The binder covers a patch of helices and loops on a CdiI immunity protein domain-containing protein from Burkholderiaceae, a surface that mixes hydrophobic side chains with arginines and aspartates.

Target sequence: MNSSERYPEMDRMFGIYFGQDFDLFGETVPEIVACYKKGSPYRYQELIQEMNSFRGEHPDDLDSAFEKDYGRDFDPKLWGYTTASFFDELKRLLSE

The starting design is a helical minibinder of 63 residues: MTKEEIKKIIRKTIPEELNDAFKTIEETAHAMGGKVSSKEYDDALKSTASAYRKKFDELLAAV

Computed backbone of the complex, before any changes:
């Protein structure tokens, strides 16, 4: 099972909302996440669970695993984050 | 109305319309109770975003 079949909300967040067309959703991380939350009223809590599961499966290789699966579309370092700190920021924003 | 005022409206309105469309797609998929595959749902979102990208670019170019 590939990552897009197992982690569909991560695929949407990092491949669509933070993908090449991210400027359709906003200019800042909080703005883009607000659009995701509004546009995904039933599924955004699944994203939190997916990030927790992904991180739990990659306790020692989170950065490399994330880059392998999502690095073509999105690099959290370009937004000023590590993978872990970006997951933490998303969970904070989604819980507001 | 100035060109910059028109562009501000476009930059506010297009994200709102896209978000409403995404919400409608999710509500429809939710109501279908799993009859929509993850791929079908994802393809609908991508197709919708592509359509709004085109609309956004065309509106801004017309200003």
């Amino acid at each position: 099972m590939n990552s897009s079949e197992r982690y569909p909300e991560m695929d949407r967040m990092f491949g669509i909302y933070f993908g090449q067309d991210f400027d359709l959703f906003g200019e800042t991380v909080p703005e883009i996440v607000a659009c995701y939350k509004k546009g995904s009223p039933y599924r955004y809590q699944e994203l939190i669970q997916e990030m927790n599961s992904f991180r739990g499966e990659h306790p020692d290789d989170l950065d490399s695993a994330f880059e392998k699966d999502y690095g073509r579309d999105f690099d959290p370092k370009l937004w000023g984050y590590t993978t872990a700190s970006f997951f933490d920021e998303l969970k904070r924003l989604l819980s507001e | 109305m100035t060109k910059e005022e028109i562009k501000k409206i476009i930059r506010k309105t297009i994200p709102e319309e896209l978000n409403d469309a995404f919400k409608t797609i999710e509500e429809t998929a939710h109501a279908m109770g799993g009859k929509v595959s993850s791929k079908e749902y994802d393809d609908a979102l991508k197709s919708t975003a592509s359509a709004y990208r085109k609309k956004f670019d065309e509106l801004l170019a017309a200003v």

All structures and outcomes here are computed predictions about the interface, not measurements. Each design makes one mutation in the current lead, the best binder so far.

## Leucine at 20

Aspartate 20 to leucine replaces a first-helix residue with no steady target contact. Is predicted binding tighter, looser or the same?

About the same. Leucine finds no partner either, and binder Phe22 loses contact with target Gly39 at no evident cost.

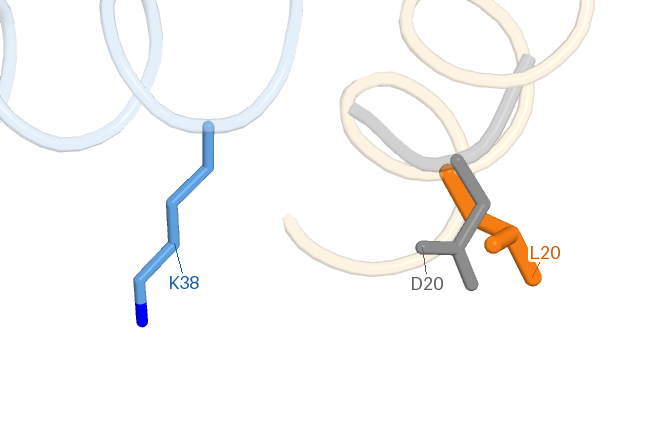
Aspartate 20 to leucine near target Lys38, with the old side chain gray, the new one orange and target residues blue. Dashes in these pictures mark polar contacts in a single prediction; the text follows the consensus of the predictions, so the two can differ.

## Lysine at 56

Binder Phe56, on the second helix, rests against target Leu24. Is the phenylalanine 56 to lysine design predicted to bind worse than the current lead?

No, they are comparable. Lysine keeps that contact and forms a salt bridge with target Asp23, perhaps offsetting the loss of the ring.

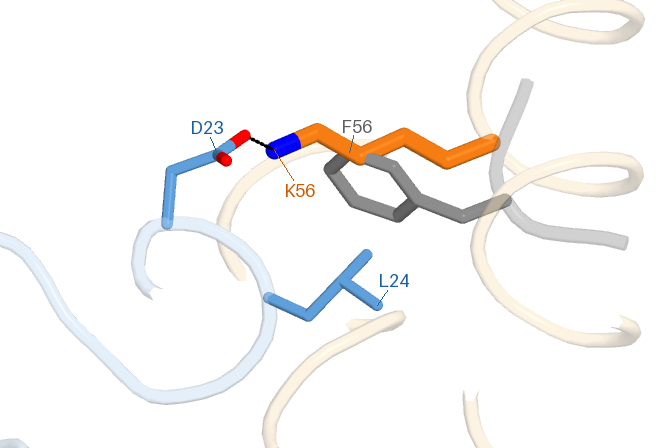
Phenylalanine 56 to lysine, with target Asp23 and Leu24.

## Serine at 22

Binder Phe22, on the first helix, nestles among target Ile16, Tyr17, Phe25 and Gly39. Does phenylalanine 22 to serine compromise predicted binding?

Yes, severely. The binder can no longer be placed reliably on the target. Small, polar serine probably leaves this hydrophobic patch unfilled.

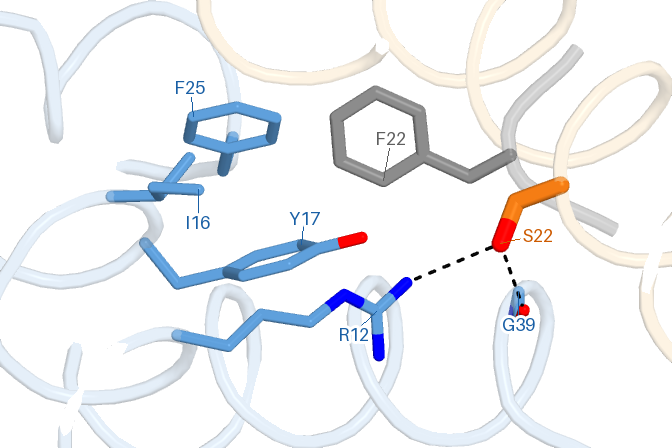
Phenylalanine 22 to serine, with target Ile16, Tyr17, Phe25 and Gly39.

## Tyrosine at 20

Aspartate 20 to tyrosine puts a ring where the binder has no lasting target contact. Does modelled binding tighten, loosen or hold?

It holds. Tyrosine also fails to engage the target, suggesting that this position lies outside the interface.

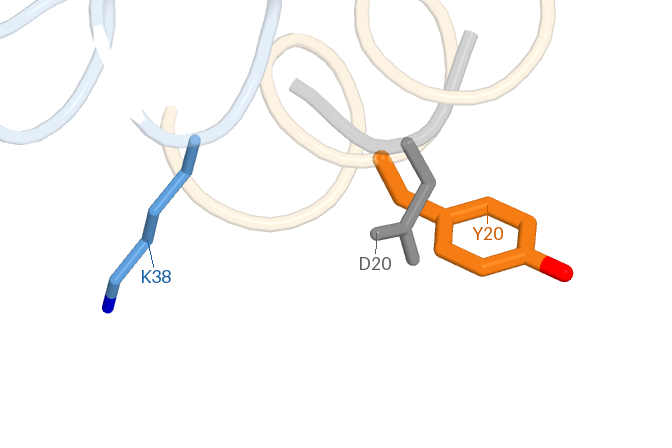
Aspartate 20 to tyrosine, with target Lys38.

## Phenylalanine at 41

Binder Tyr41, on the second helix, lies against target Arg12 and Arg43. Is predicted binding worse with tyrosine 41 to phenylalanine?

No, it is similar. The ring only grazes both arginines and a few first-helix contacts lapse, yet the hydroxyl appears dispensable here.

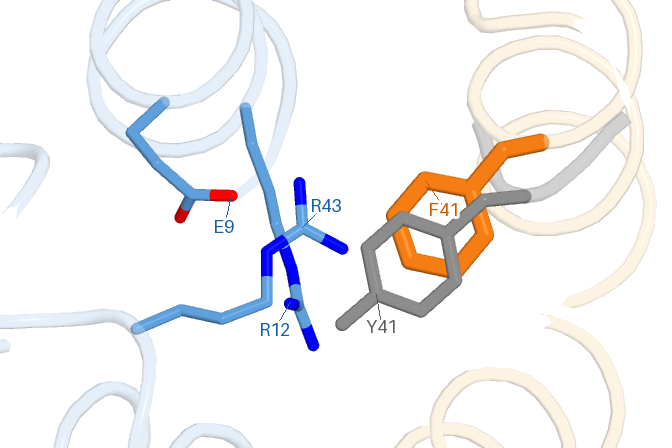
Tyrosine 41 to phenylalanine, with target Glu9, Arg12 and Arg43.

## Leucine at 22

Phenylalanine 22 to leucine removes the ring touching target Ile16, Tyr17, Phe25 and Gly39. Does it compromise computed binding?

No, it roughly matches the current lead, still the starting design. Leucine retains target Tyr17 and Phe25. Given serine's result, a sizeable hydrophobic side chain seems to matter more than aromaticity.

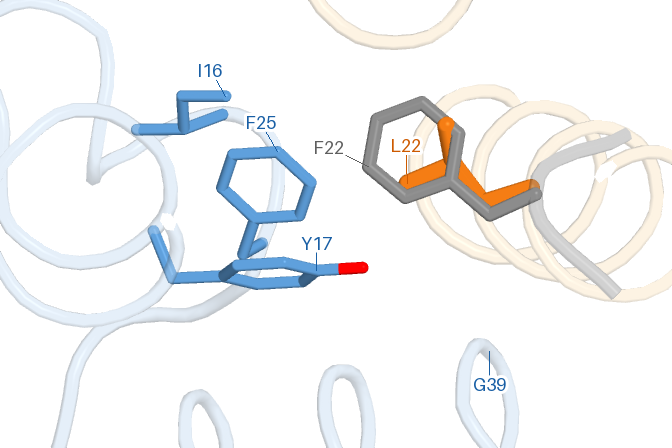
Phenylalanine 22 to leucine, with target Ile16, Tyr17, Phe25 and Gly39.

## Aspartate at 26

Binder Glu26, on the first helix, lies along the target loop from Ser40 to Arg43, hydrogen bonding to the backbone of Tyr42 and Arg43. Is predicted binding tighter, looser or unchanged with glutamate 26 to aspartate?

Much tighter, and this design becomes the current lead. Aspartate keeps the bond to target Tyr42 and trades the other for a salt bridge with Arg43, while binder Ser38 gains a hydrogen bond to target Arg12. The shorter side chain probably positions its charge better.

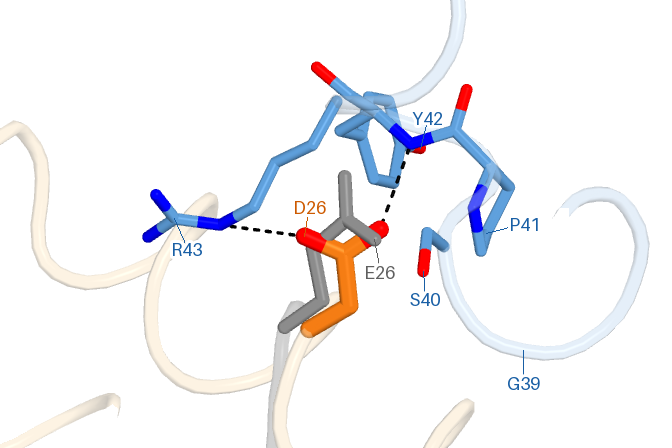
Glutamate 26 to aspartate, with target Gly39 through Arg43.

## Arginine at 29

Binder Ala29, on the first helix, just brushes target Arg43. Is the alanine 29 to arginine design expected to bind worse?

Yes, far worse. The new positive charge sits near target Arg12 and Arg43 and probably repels them. Binder Ser38 loses its hydrogen bond, and binder Tyr41 its contact with target Arg43.

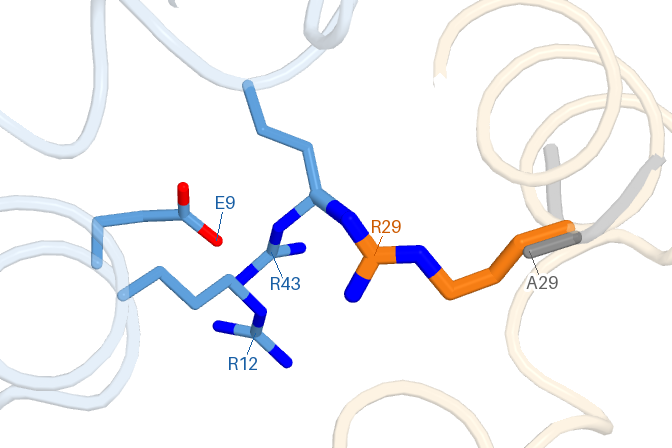
Alanine 29 to arginine, with target Glu9, Arg12 and Arg43.

## Aspartate at 38

Binder Ser38, on the second helix, hydrogen bonds to target Arg12. Does serine 38 to aspartate compromise predicted binding?

No, it matches the current lead, which stays. A salt bridge replaces the hydrogen bond, its benefit perhaps cancelled by the cost of stripping water from the charges.

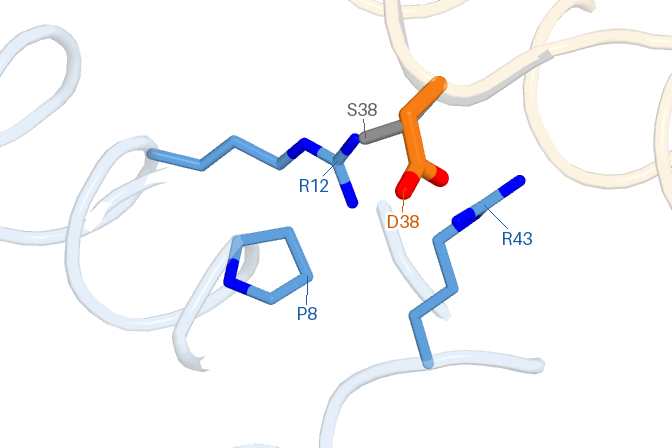
Serine 38 to aspartate, with target Pro8, Arg12 and Arg43.

## Lysine at 41

Tyrosine 41 to lysine replaces the ring lying against target Arg12 and Arg43. Is modelled binding tighter, looser or the same?

Far looser. Lysine still touches target Arg12 but brings positive charge near both arginines, and binder Asp26 stops packing against target Tyr42. Repulsion and the missing ring may both contribute.

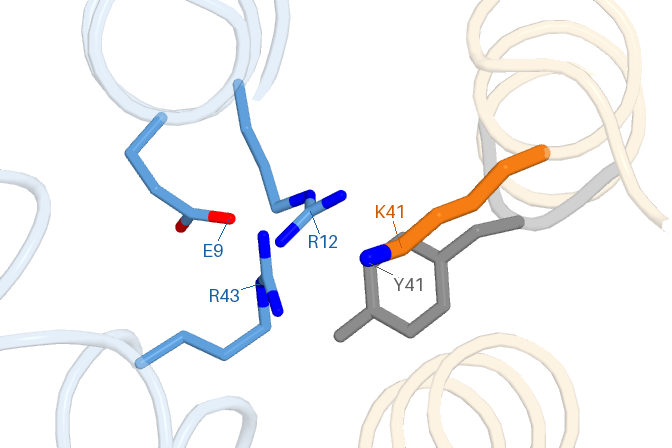
Tyrosine 41 to lysine, with target Glu9, Arg12 and Arg43.

## Asparagine at 30

Binder His30, on the first helix, leans on target Tyr42. Is predicted binding worse after histidine 30 to asparagine?

Yes, much worse. Asparagine still touches that tyrosine, and binder Asn19 even gains a hydrogen bond to the backbone of target Gly39, so the contacts do not explain the drop. Histidine's ring may simply fit better.

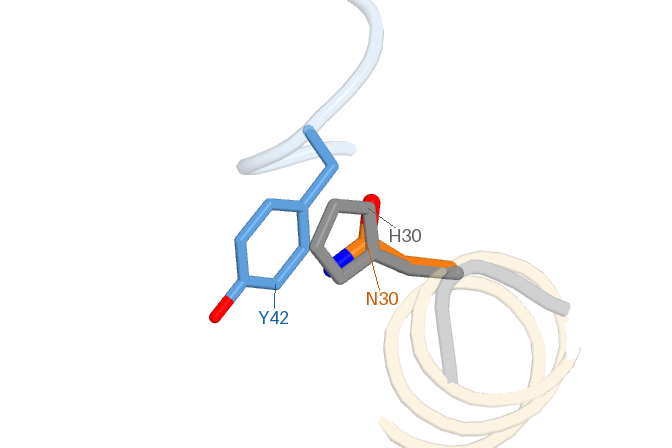
Histidine 30 to asparagine, with target Tyr42.

## Histidine at 18

Binder Leu18, on the first helix, sits against target Leu24 and Phe25. Does leucine 18 to histidine compromise computed binding?

Yes, badly. Histidine only skims target Tyr17 and Phe25, and binder Pro15 and Phe22 lose hydrophobic contacts, although binder Arg11 reaches the target. A polar ring probably unsettles this greasy cluster.

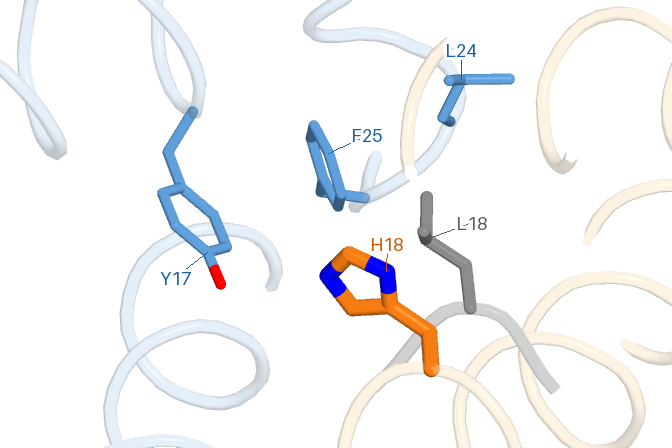
Leucine 18 to histidine, with target Tyr17, Leu24 and Phe25.

## Methionine at 52

Binder Tyr52, on the second helix, makes only glancing contact with target Leu24. Does tyrosine 52 to methionine tighten predicted binding, loosen it or leave it alone?

It loosens it greatly. Methionine has no steady target contact, but so small a loss hardly explains the result. Tyrosine may help support the binder's own fold.

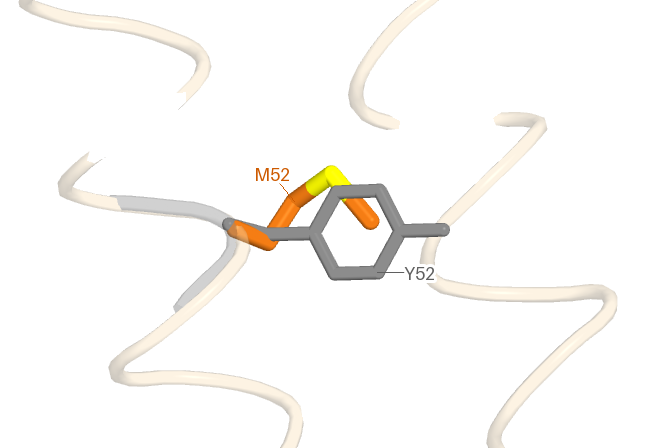
Tyrosine 52 to methionine, with no target residue close enough to draw.

## Valine at 19

In the current lead, Asn19 on the first helix touches target Cys35 and Lys38. Is the asparagine 19 to valine design predicted to bind worse?

No, better, and it becomes the current lead, keeping Asp26. The partners are unchanged, but nonpolar valine plausibly suits the cysteine and the lysine's hydrocarbon stem better than an amide does.

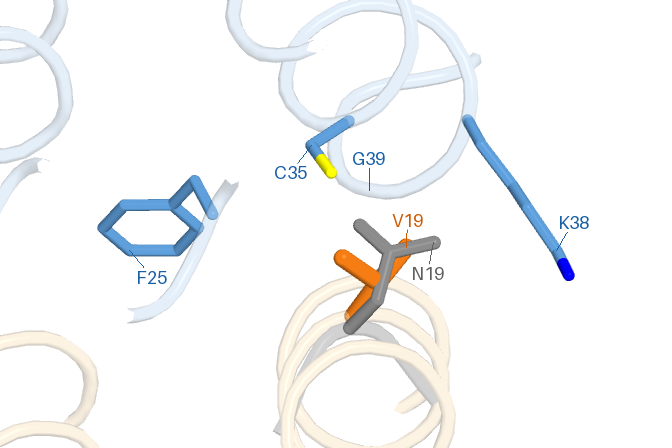
Asparagine 19 to valine, with target Phe25, Cys35, Lys38 and Gly39.

## Aspartate at 38, with Val19

Binder Ser38 still hydrogen bonds to target Arg12. Does serine 38 to aspartate compromise modelled binding in this background?

No, it comes out level and is not kept. The salt bridge forms again, suggesting that either polar partner serves this arginine.

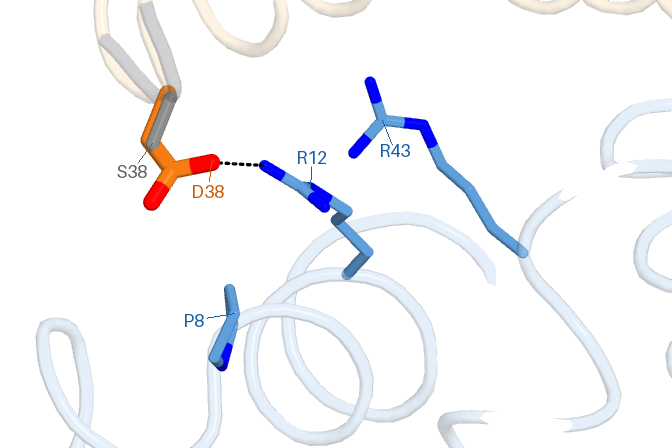
Serine 38 to aspartate, with target Pro8, Arg12 and Arg43.

## Glutamine at 41

Binder Tyr41 now hydrogen bonds to target Arg43 besides resting against it and Arg12. Is predicted binding tighter, looser or the same with tyrosine 41 to glutamine?

Looser. Glutamine hydrogen bonds to target Arg12 but gives up Arg43. Among several shifts elsewhere, binder Lys23 loses its backbone bond to target Gly39. A flexible amide apparently cannot replace the ring's broad face.

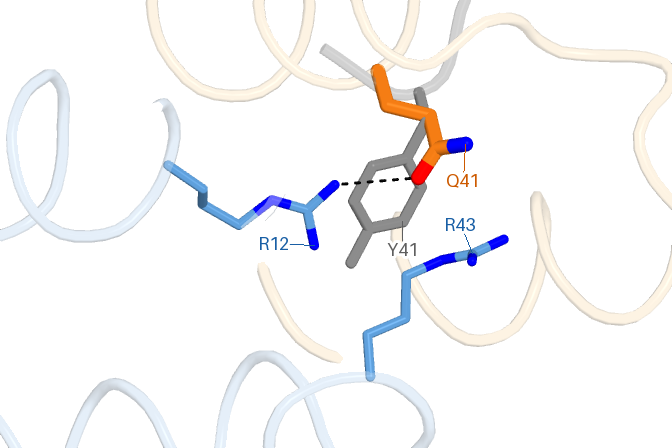
Tyrosine 41 to glutamine, with target Arg12 and Arg43.

## Leucine at 41

Tyrosine 41 to leucine swaps the ring contacting target Arg12 and Arg43 for a branched hydrocarbon. Is binding expected to be worse?

Yes, far worse. Leucine reaches only target Arg12, and the backbone bond to target Gly39 is again lost. Since only phenylalanine is tolerated among the replacements, the arginines probably favor a flat aromatic surface.

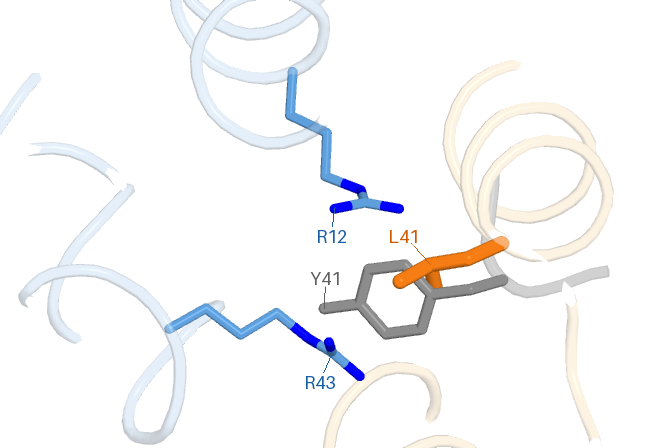
Tyrosine 41 to leucine, with target Arg12 and Arg43.

## Glycine at 23

Binder Lys23, on the first helix, touches target Pro41 and shares a backbone hydrogen bond with target Gly39. Does lysine 23 to glycine compromise predicted binding?

No, it matches the current lead, which is retained. The proline contact disappears but the backbone bond survives, so the side chain seems to add little.

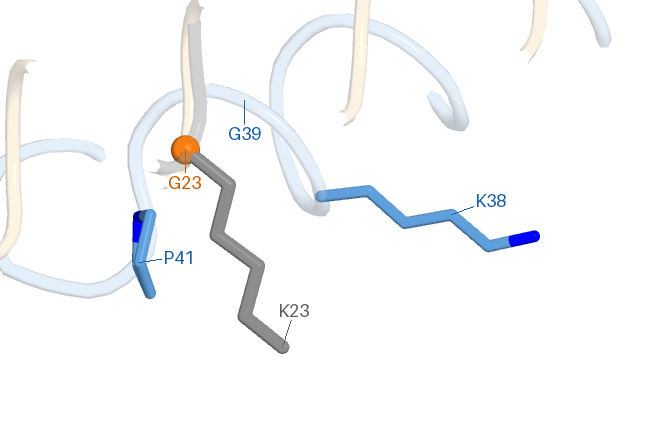
Lysine 23 to glycine, with target Lys38, Gly39 and Pro41.

## Arginine at 15

Binder Pro15, on the first helix, rests on target Leu24. Is computed binding tighter, looser or the same with proline 15 to arginine?

Tighter, making this the current lead. Arginine lies against target Phe25 and Cys35 instead. No salt bridge appears, so its reach may matter more than its charge.

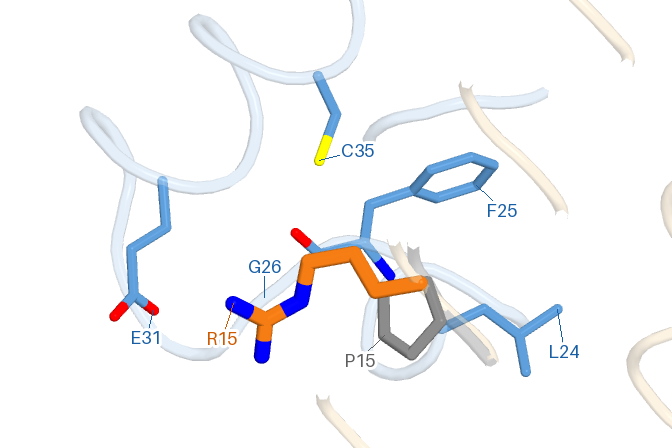
Proline 15 to arginine, with target Leu24, Phe25, Glu31 and Cys35.

## What this target wants

The best design overall combines glutamate 26 to aspartate, asparagine 19 to valine and proline 15 to arginine, and is predicted to bind far better than the start.

Its sequence: MTKEEIKKIIRKTIREELVDAFKTIDETAHAMGGKVSSKEYDDALKSTASAYRKKFDELLAAV

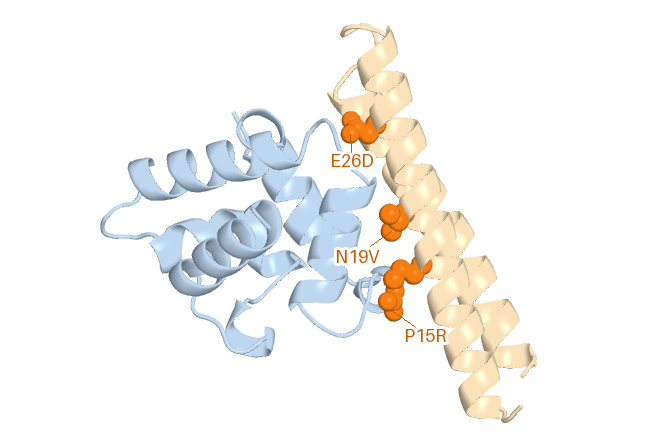
The final complex, with the target pale blue, the binder pale orange and side chains that differ from the start as orange spheres.

The predictions favor hydrophobic side chains at binder positions 18 and 22, covering target Tyr17, Leu24 and Phe25, with valine at 19 and arginine at 15 extending the packing around target Cys35. Along the target loop from Ser40 to Arg43, they favor binder Asp26 and His30. Facing target Arg12 and Arg43, they favor an aromatic ring at binder position 41 and accept serine or aspartate at 38.

Binder positions 20, 23 and 56 tolerate the mutations tried, while binder Arg53 forms salt bridges with target Asp21 and Asp23 but goes untested. The predictions argue against positive charge at binder positions 29 and 41, polar replacements at 18 and 22, and giving up the rings of His30, Tyr41 or Tyr52.